Side-chain swaps in a minibinder against a bacterial CDGSH iron-sulfur domain-containing protein

Target sequence: MADPKIAEKRPAVMDLPAGTHAWCACGESKNQPFCDGAHKSTPFRPFIFTTDEPKKVALCQCKRTGGVPFCDGAHKEL

Starting binder sequence: GKKKKLSKRLAKILYKILVKALKITYRKYAKIIRKQIRKSRKKNKKKLKRLLKQYYQLHYYYRQLYKTLYRLYKKGKYYDLIFIYIIYFQ

The two are predicted to dock like this:
């Protein structure tokens, strides 16, 4: 299975609202860091997660993190 | 109330449909990756490392998705279950 596309070499820092979120795992979404359906032509599928309250997060956009979906610094090795 | 009971019942139906469909999808991709791992084991250490990472990520993703589906089902969040179905299968 090929590696996912590097969308950005830095995390997306944002205030994430409460709810169910779909993180792009393939790197092809035009709505990074979130899924827009572009994965359908790839073997990748979005990582689904929920938040109970708003919180500030750093979401991976290089698609190389070991702590999916959050940044762990892996982008610095690219 | 009556509306809350209906929401939980609908969520249970959606949950069962999703779990069944995801088992099929997981088995498909797990089989593909395991075959690639077996083919690579004797030839390419770097490729084997990459495939093993992908295999563990597949398992982790589906495990977390099953947990999320169960939580949403228990809370009667049928709209969120529909969202997941659309994202994964459409």
């Amino acid at each position: 299975m090929a590696d996912p596309k590097i969308a950005e070499k830095r995390p997306a820092v944002m205030d994430l609202p409460a709810g169910t979120h779909a993180w792009c795992a393939c790197g092809e979404s035009k709505n990074q860091p979130f899924c827009d359906g572009a994965h359908k032509s790839t073997p990748f599928r979005p990582f689904i997660f929920t938040t109970d309250e708003p919180k500030k997060v750093a979401l991976c956009q290089c698609k190389r993190t070991g702590g999916v979906p959050f940044c762990d610094g892996a982008h610095k090795e690219l | 109330g009556k509306k809350k009971k209906l929401s939980k019942r609908l969520a249970k139906i959606l949950y069962k449909i999703l779990v069944k469909a995801l088992k099929i999808t997981y088995r498909k991709y797990a089989k593909i990756i395991r075959k690639q791992i077996r083919k690579s084991r004797k030839k390419n250490k770097k490729k084997l490392k990459r495939l093993l990472k992908q295999y563990y990520q597949l398992h982790y993703y589906y495990r977390q998705l099953y947990k999320t589906l169960y939580r949403l089902y228990k809370k009667g969040k049928y709209y969120d279950l529909i969202f997941i179905y659309i994202i994964y299968f459409q």

All structures and binding outcomes below are predictions from computed models, and none has been measured.

1. With Q54F in the starting binder, predicted affinity for the target improves. Q54, in the binder's third helix, lies against target M1 and hydrogen-bonds to its backbone. Phenylalanine gives up that bond but stays on M1 and reaches target P43 and F44. Elsewhere, binder Y61 gains contact with target P46, and binder Q36 loses its bond to the M1 backbone. Covering this nonpolar patch appears to be worth more than the lost bonds. The variant becomes the baseline.

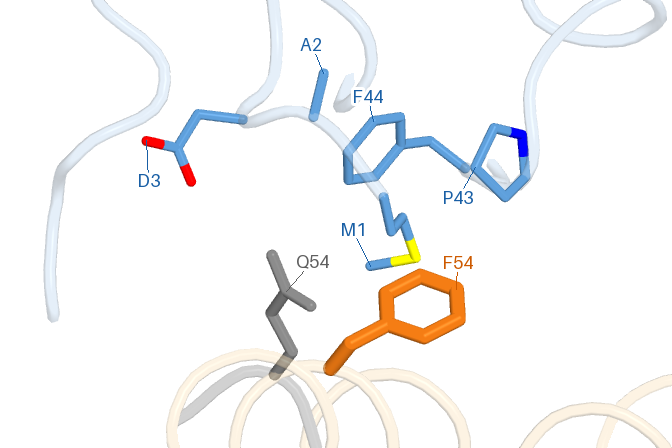
Q54F beside target M1, A2, D3, P43 and F44, with the old side chain in gray, the new one in orange and target residues in blue. These views use one predicted model apiece and draw its polar contacts as dashes; a bond that most other predictions lack is treated as absent in the text.

2. Applied to the baseline, Y88F strongly disfavors binding in the model. Y88, in the binder's fourth helix, rests on target R45, P46 and I48, and the phenylalanine variant cannot be placed reliably on the target. The swap removes only a hydroxyl. Since Y88 hydrogen-bonds to the P46 backbone in the starting complex, a donor may matter here as well as a ring. Y88 stays.

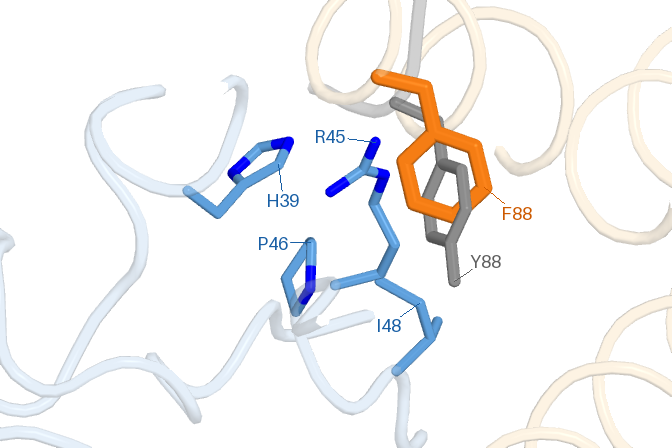
Y88F with target H39, R45, P46 and I48.

3. The Y88L variant, modelled with the target, is seemingly a much weaker binder. Leucine keeps the contact with target P46 but no longer meets R45 or I48, and binder F83 loses touch with target H21. A shorter, branched side chain probably cannot span the surface that tyrosine covers, and it offers no hydrogen bond. The swap is dropped.

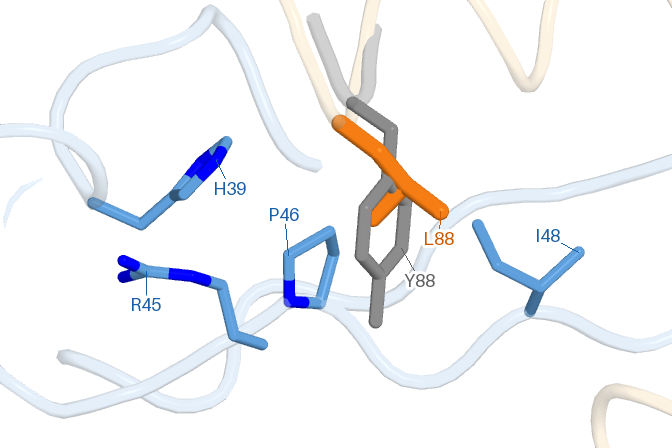
Y88L against target H39, R45, P46 and I48.

4. The variant carrying Y62I and D80T is predicted to bind far less tightly than the baseline. Binder Y62, in the third helix, only grazes target R45, whereas D80, in the fourth, sits against target T20 and hydrogen-bonds to it. With both replaced, the model finds no dependable arrangement. Loss of the carboxylate at T20 is a plausible cause, but the two effects cannot be separated. Neither swap is kept.

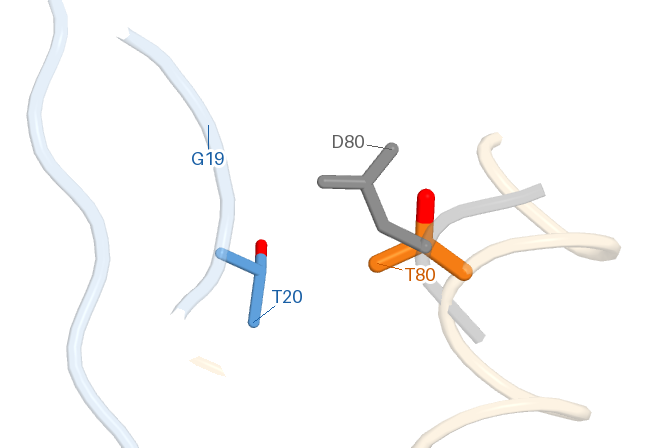
D80T near target G19 and T20.

5. When F54K is introduced, predicted binding is greatly weakened. The binder's ring had covered target M1, P43 and F44, and with lysine the position of the binder becomes uncertain. A flexible, charged side chain is presumably a poor partner for this nonpolar patch, where it would shed water without an obvious countercharge. F54 remains.

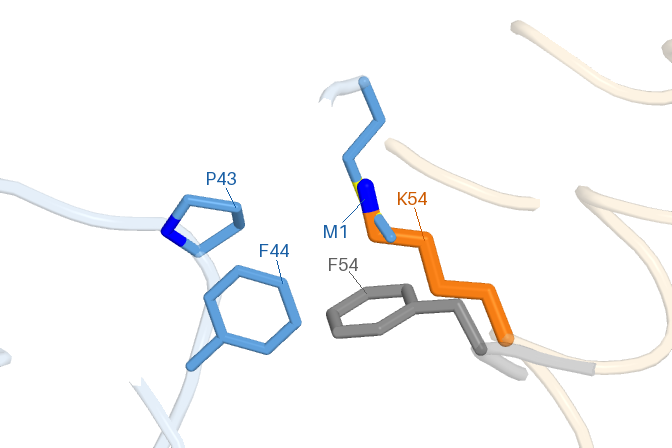
F54K with target M1, P43 and F44, the variant laid onto the earlier design's pose.

6. With R71E and D80S together, computed affinity worsens sharply. Binder R71, in the third helix, makes only glancing contact with target T50 in the baseline, while D80 bonds to target T20. The variant yields no trustworthy complex. Serine is shorter than aspartate and uncharged, so it may not sustain the T20 bond, but the charge reversal at 71 could also be responsible. Both swaps are discarded.

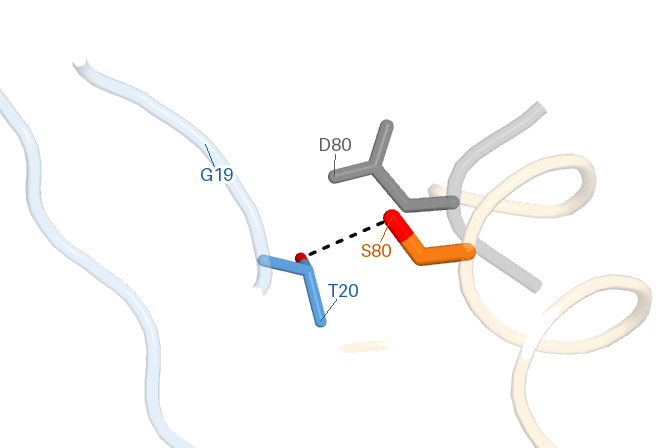
D80S near target G19 and T20.

7. Applied to the baseline, Y88W is predicted to favor binding. Like tyrosine, the binder's tryptophan lies across target R45, P46 and I48, and in this model it also hydrogen-bonds to the P46 backbone. Binder Y61 loses its own contact with P46. The indole combines a broad face with an NH donor, which could explain why it suits a site where phenylalanine and leucine fare badly. W88 joins the baseline.

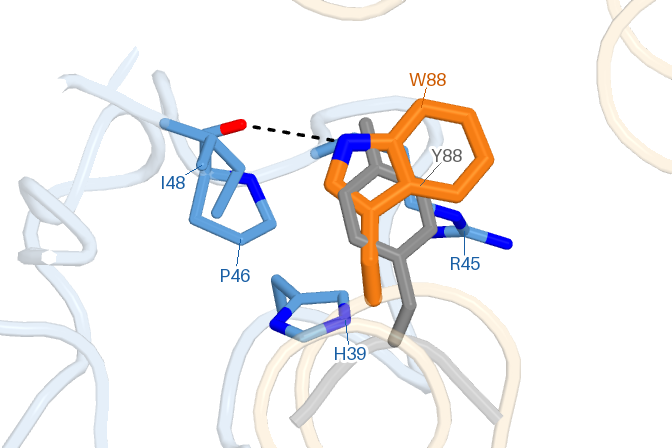
Y88W with target H39, R45, P46 and I48.

8. The F54L variant is seemingly a weaker binder in the model. In this baseline, binder F54 touches target M1 and F44, and leucine retains only M1. A new hydrogen bond from binder R50 to the M1 backbone does not appear to compensate. Leucine has suitable nonpolar chemistry, but its shorter reach seems to leave F44 uncovered here. F54 is retained.

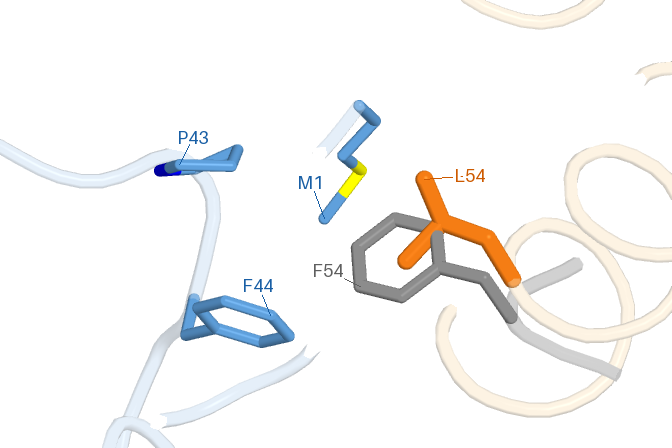
F54L beside target M1, P43 and F44.

9. The variant with T25D and R50K is expected to bind more tightly than the baseline. Binder position 25, in a loop, has no lasting target contact as either residue. In the third helix, R50 forms a salt bridge with target D3, which lysine preserves while also nestling against that residue. Binder Y61 gains contact with target R45 and P46, and binder R71 bonds to target T50, while binder Y29 loses its bond to R45. A closer fit at D3 may contribute, but neither swap can be credited alone. Both are carried forward.

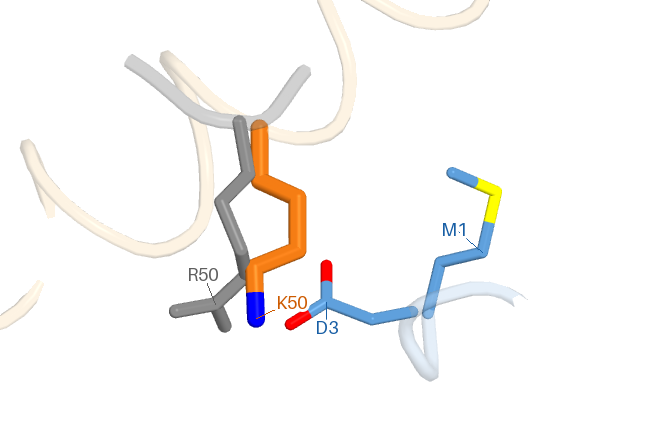
R50K with target M1 and D3.

10. When Q57W is introduced, modelled binding is much weakened. Q57, in the binder's third helix, just brushes target F44, and the tryptophan variant has no well-defined placement on the target. Although a ring next to F44 might seem attractive, there may be too little room for an indole. No contacts are available to confirm this. Q57 stays.

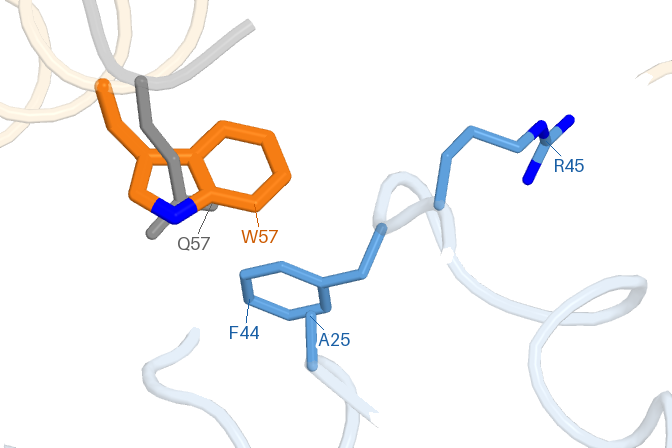
Q57W near target A25, F44 and R45.

11. With Y29R, predicted affinity is roughly maintained. Y29, in the binder's second helix, by now has no persistent target contact. Arginine hydrogen-bonds to the backbone of target P43 and leans on target R45, which brings two positive charges close together. Binder Q90 gains a backbone bond to target K40, and binder L72 loses contact with target T50. The gains may be offset by the repulsion and the lost packing. The baseline is unchanged.

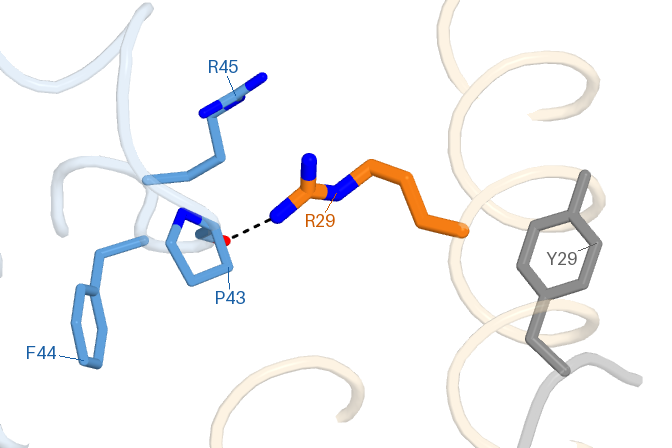
Y29R with target P43, F44 and R45, the old binder laid onto the new pose.

12. Applied to the baseline, L51V is binding-neutral in the model. Leucine and valine at this third-helix position both only skim target M1, so shortening the side chain probably removes little that matters. Binder I87 picks up contact with target A22, with no evident benefit. L51 is kept.

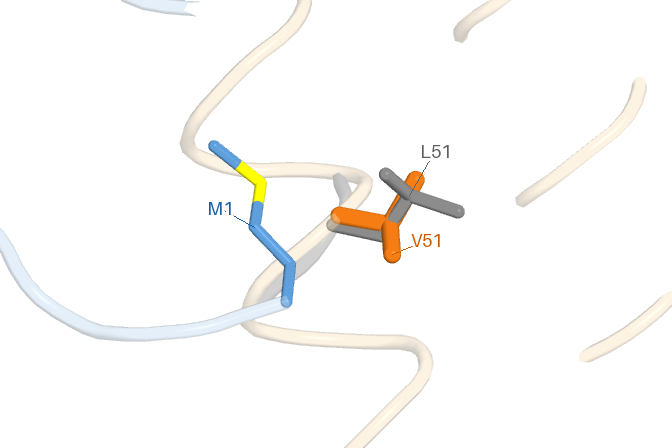
L51V beside target M1.

13. The variant combining K3S and F54K is seemingly a far weaker binder when modelled. Binder K3, in the first helix, makes no sustained contact with the target, while F54 covers target M1, P43 and F44. The variant does not settle into a credible complex. F54K alone did the same in variant 5, so it is the likely cause, and little can be learned about K3S. Neither is adopted.

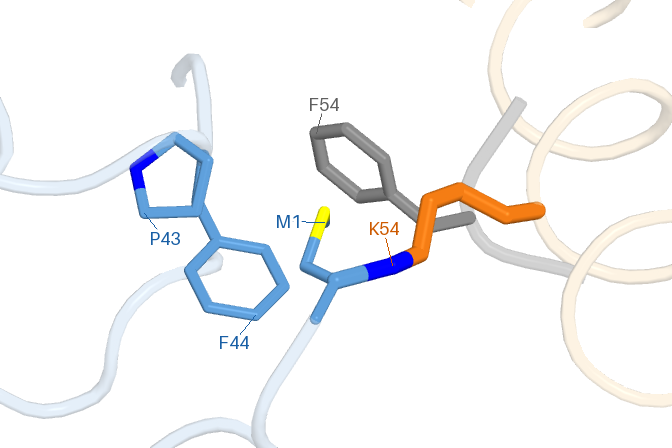
F54K beside target M1, P43 and F44.

14. The Y60A variant is predicted to bind far less tightly than the baseline. Y60, in the binder's third helix, rests on target F47, and alanine makes no stable contact. The binder shifts: K50 loses its salt bridge to target D3, and F54 leaves target P43 and F44, although binder Y61 gains a bond to the backbone of target I48. The ring against F47 therefore seems to help position the whole helix. Y60 stays.

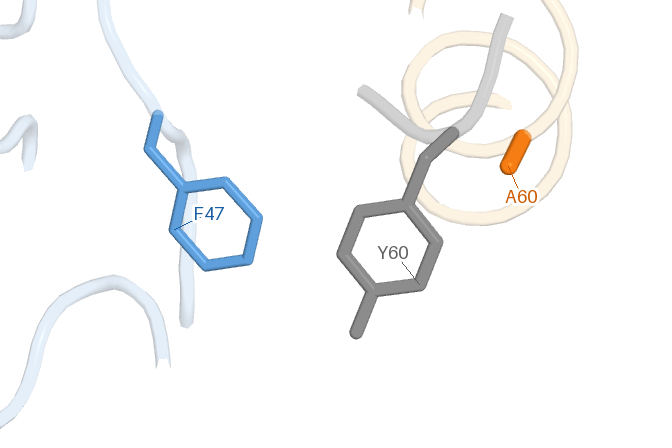
Y60A with target F47.

15. When W88L is introduced, computed binding falls steeply. Of target R45, P46 and I48, which the binder's tryptophan spans, leucine reaches only P46. Binder F83 and I87 gain contact with target H21 and A22, respectively, and binder Q90 makes a backbone bond to target K40, while binder L72 leaves target T50. As in variant 3, leucine appears too small, and the nearby gains do not make up for it. W88 remains.

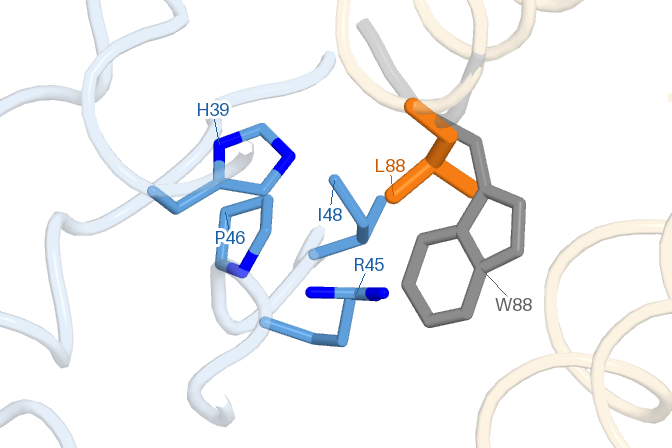
W88L with target H39, R45, P46 and I48.

16. With Q64H, predicted affinity improves. Q64, in the binder's third helix, touches target F47. Histidine keeps that contact, extends to target F49 and hydrogen-bonds to the backbone of target I48 between them. An imidazole likely suits this strand because it can both lie against aromatic side chains and bond to the exposed main chain. H64 enters the baseline.

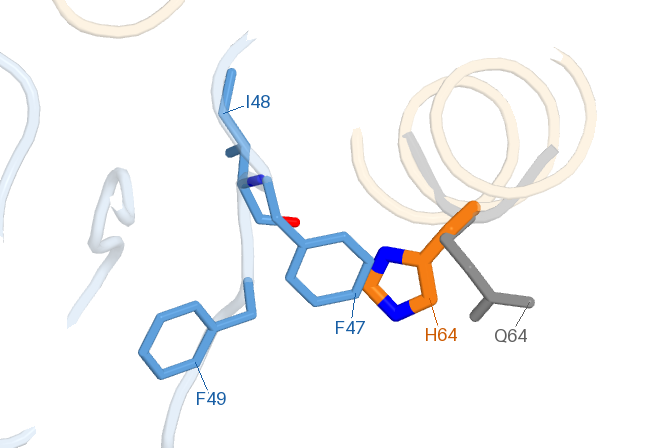
Q64H against target F47, I48 and F49.

17. Applied together, Q36E and Y61N disfavor binding in the model. Binder position 36, in the second helix, has no regular target contact before or after. Y61, in the third, lies among target R45, P46, F47 and V68. Asparagine bonds to the backbone of R45 and P46 but keeps its packing only with F47, and binder Q90 loses contact with target G37. The missing ring is the likelier cause, though an effect of the added charge at 36 cannot be excluded. Both swaps are dropped.

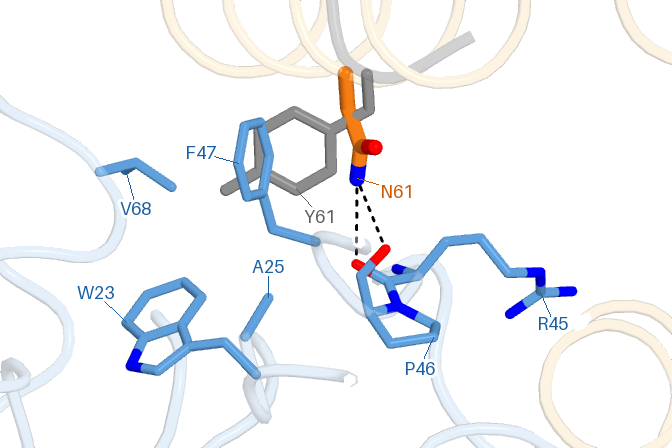
Y61N among target W23, A25, R45, P46, F47 and V68.

18. The F54L variant of the current baseline is seemingly no different as a binder in the model. This time the binder's leucine reaches target M1, P43 and F44, just as phenylalanine does. Set beside variant 8, this suggests that covering the patch matters more than aromaticity, and that leucine manages it only in some backgrounds. F54 is kept.

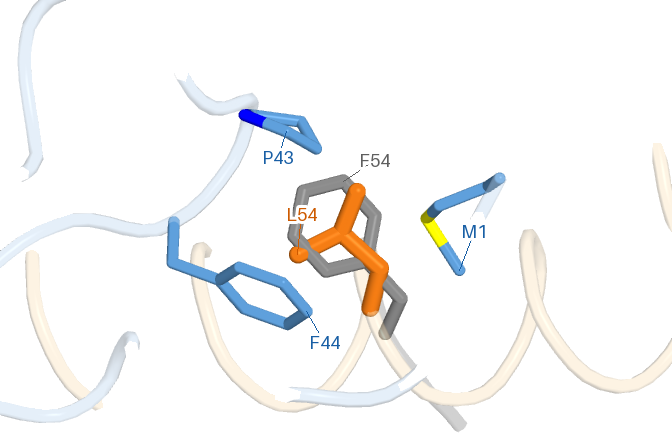
F54L with target M1, P43 and F44.

19. The W88L variant of the current baseline is expected to bind far less tightly. Leucine again holds on to target P46 and loses R45 and I48. Binder Q90 trades its contact with target G37 for a backbone bond to target K40. The addition of H64 apparently does not relieve the need for a large side chain at 88, and W88 stays.

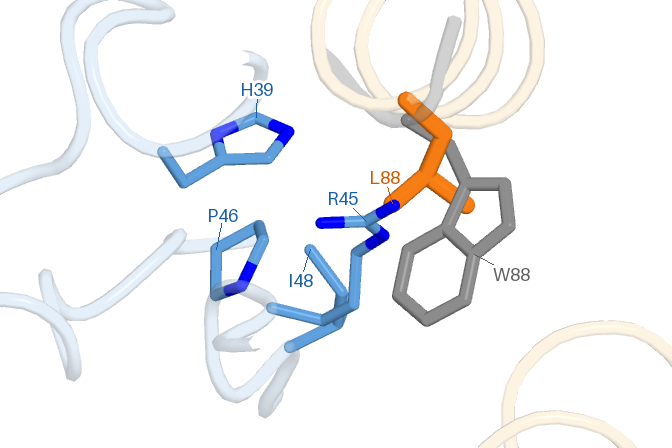
W88L against target H39, R45, P46 and I48.

The best design overall is variant 16, which carries T25D, R50K, Q54F, Q64H and Y88W. It is predicted to bind far better than the starting binder, and its interface is modelled with confidence.

Final binder sequence: GKKKKLSKRLAKILYKILVKALKIDYRKYAKIIRKQIRKSRKKNKKKLKKLLKFYYQLHYYYRHLYKTLYRLYKKGKYYDLIFIYIIWFQ

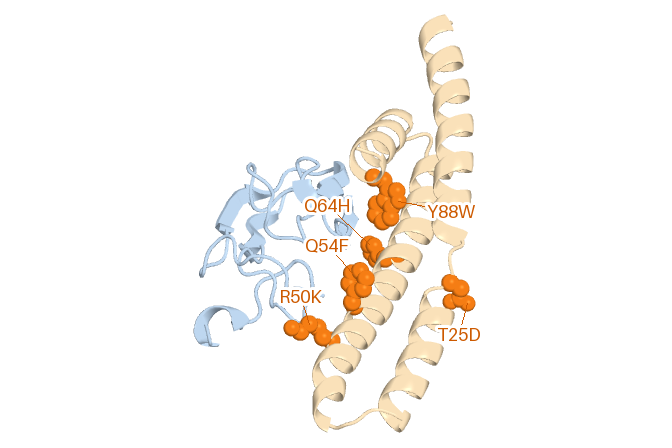
The whole final complex, with the target in pale blue, the binder in pale orange and the side chains that differ from the start as orange spheres.

The predictions favor a binder whose third and fourth helices cover the target from P43 to F49, mainly with rings. Binder position 88 does best with tryptophan, broad enough for target R45, P46 and I48 and able to donate a hydrogen bond, although that bond is not present in every model. Position 54 favors a large nonpolar side chain over target M1, P43 and F44, with phenylalanine more dependable than leucine. Binder Y60 and probably Y61 supply important packing around target F47, and histidine at 64 adds contact with F49 and a bond to the I48 backbone.

Around this core, the favored design keeps a positive charge at binder position 50 facing target D3, hydrogen bonds from binder D80 and R71 to target T20 and T50, and nonpolar binder residues L65, F83, I84 and I87 against the target's surface. The individual contributions of these residues are not isolated. The predictions argue against lysine at 54, tryptophan at 57, alanine at 60 and leucine or phenylalanine at 88, and they suggest caution in replacing D80 or trading the Y61 ring for a small polar group.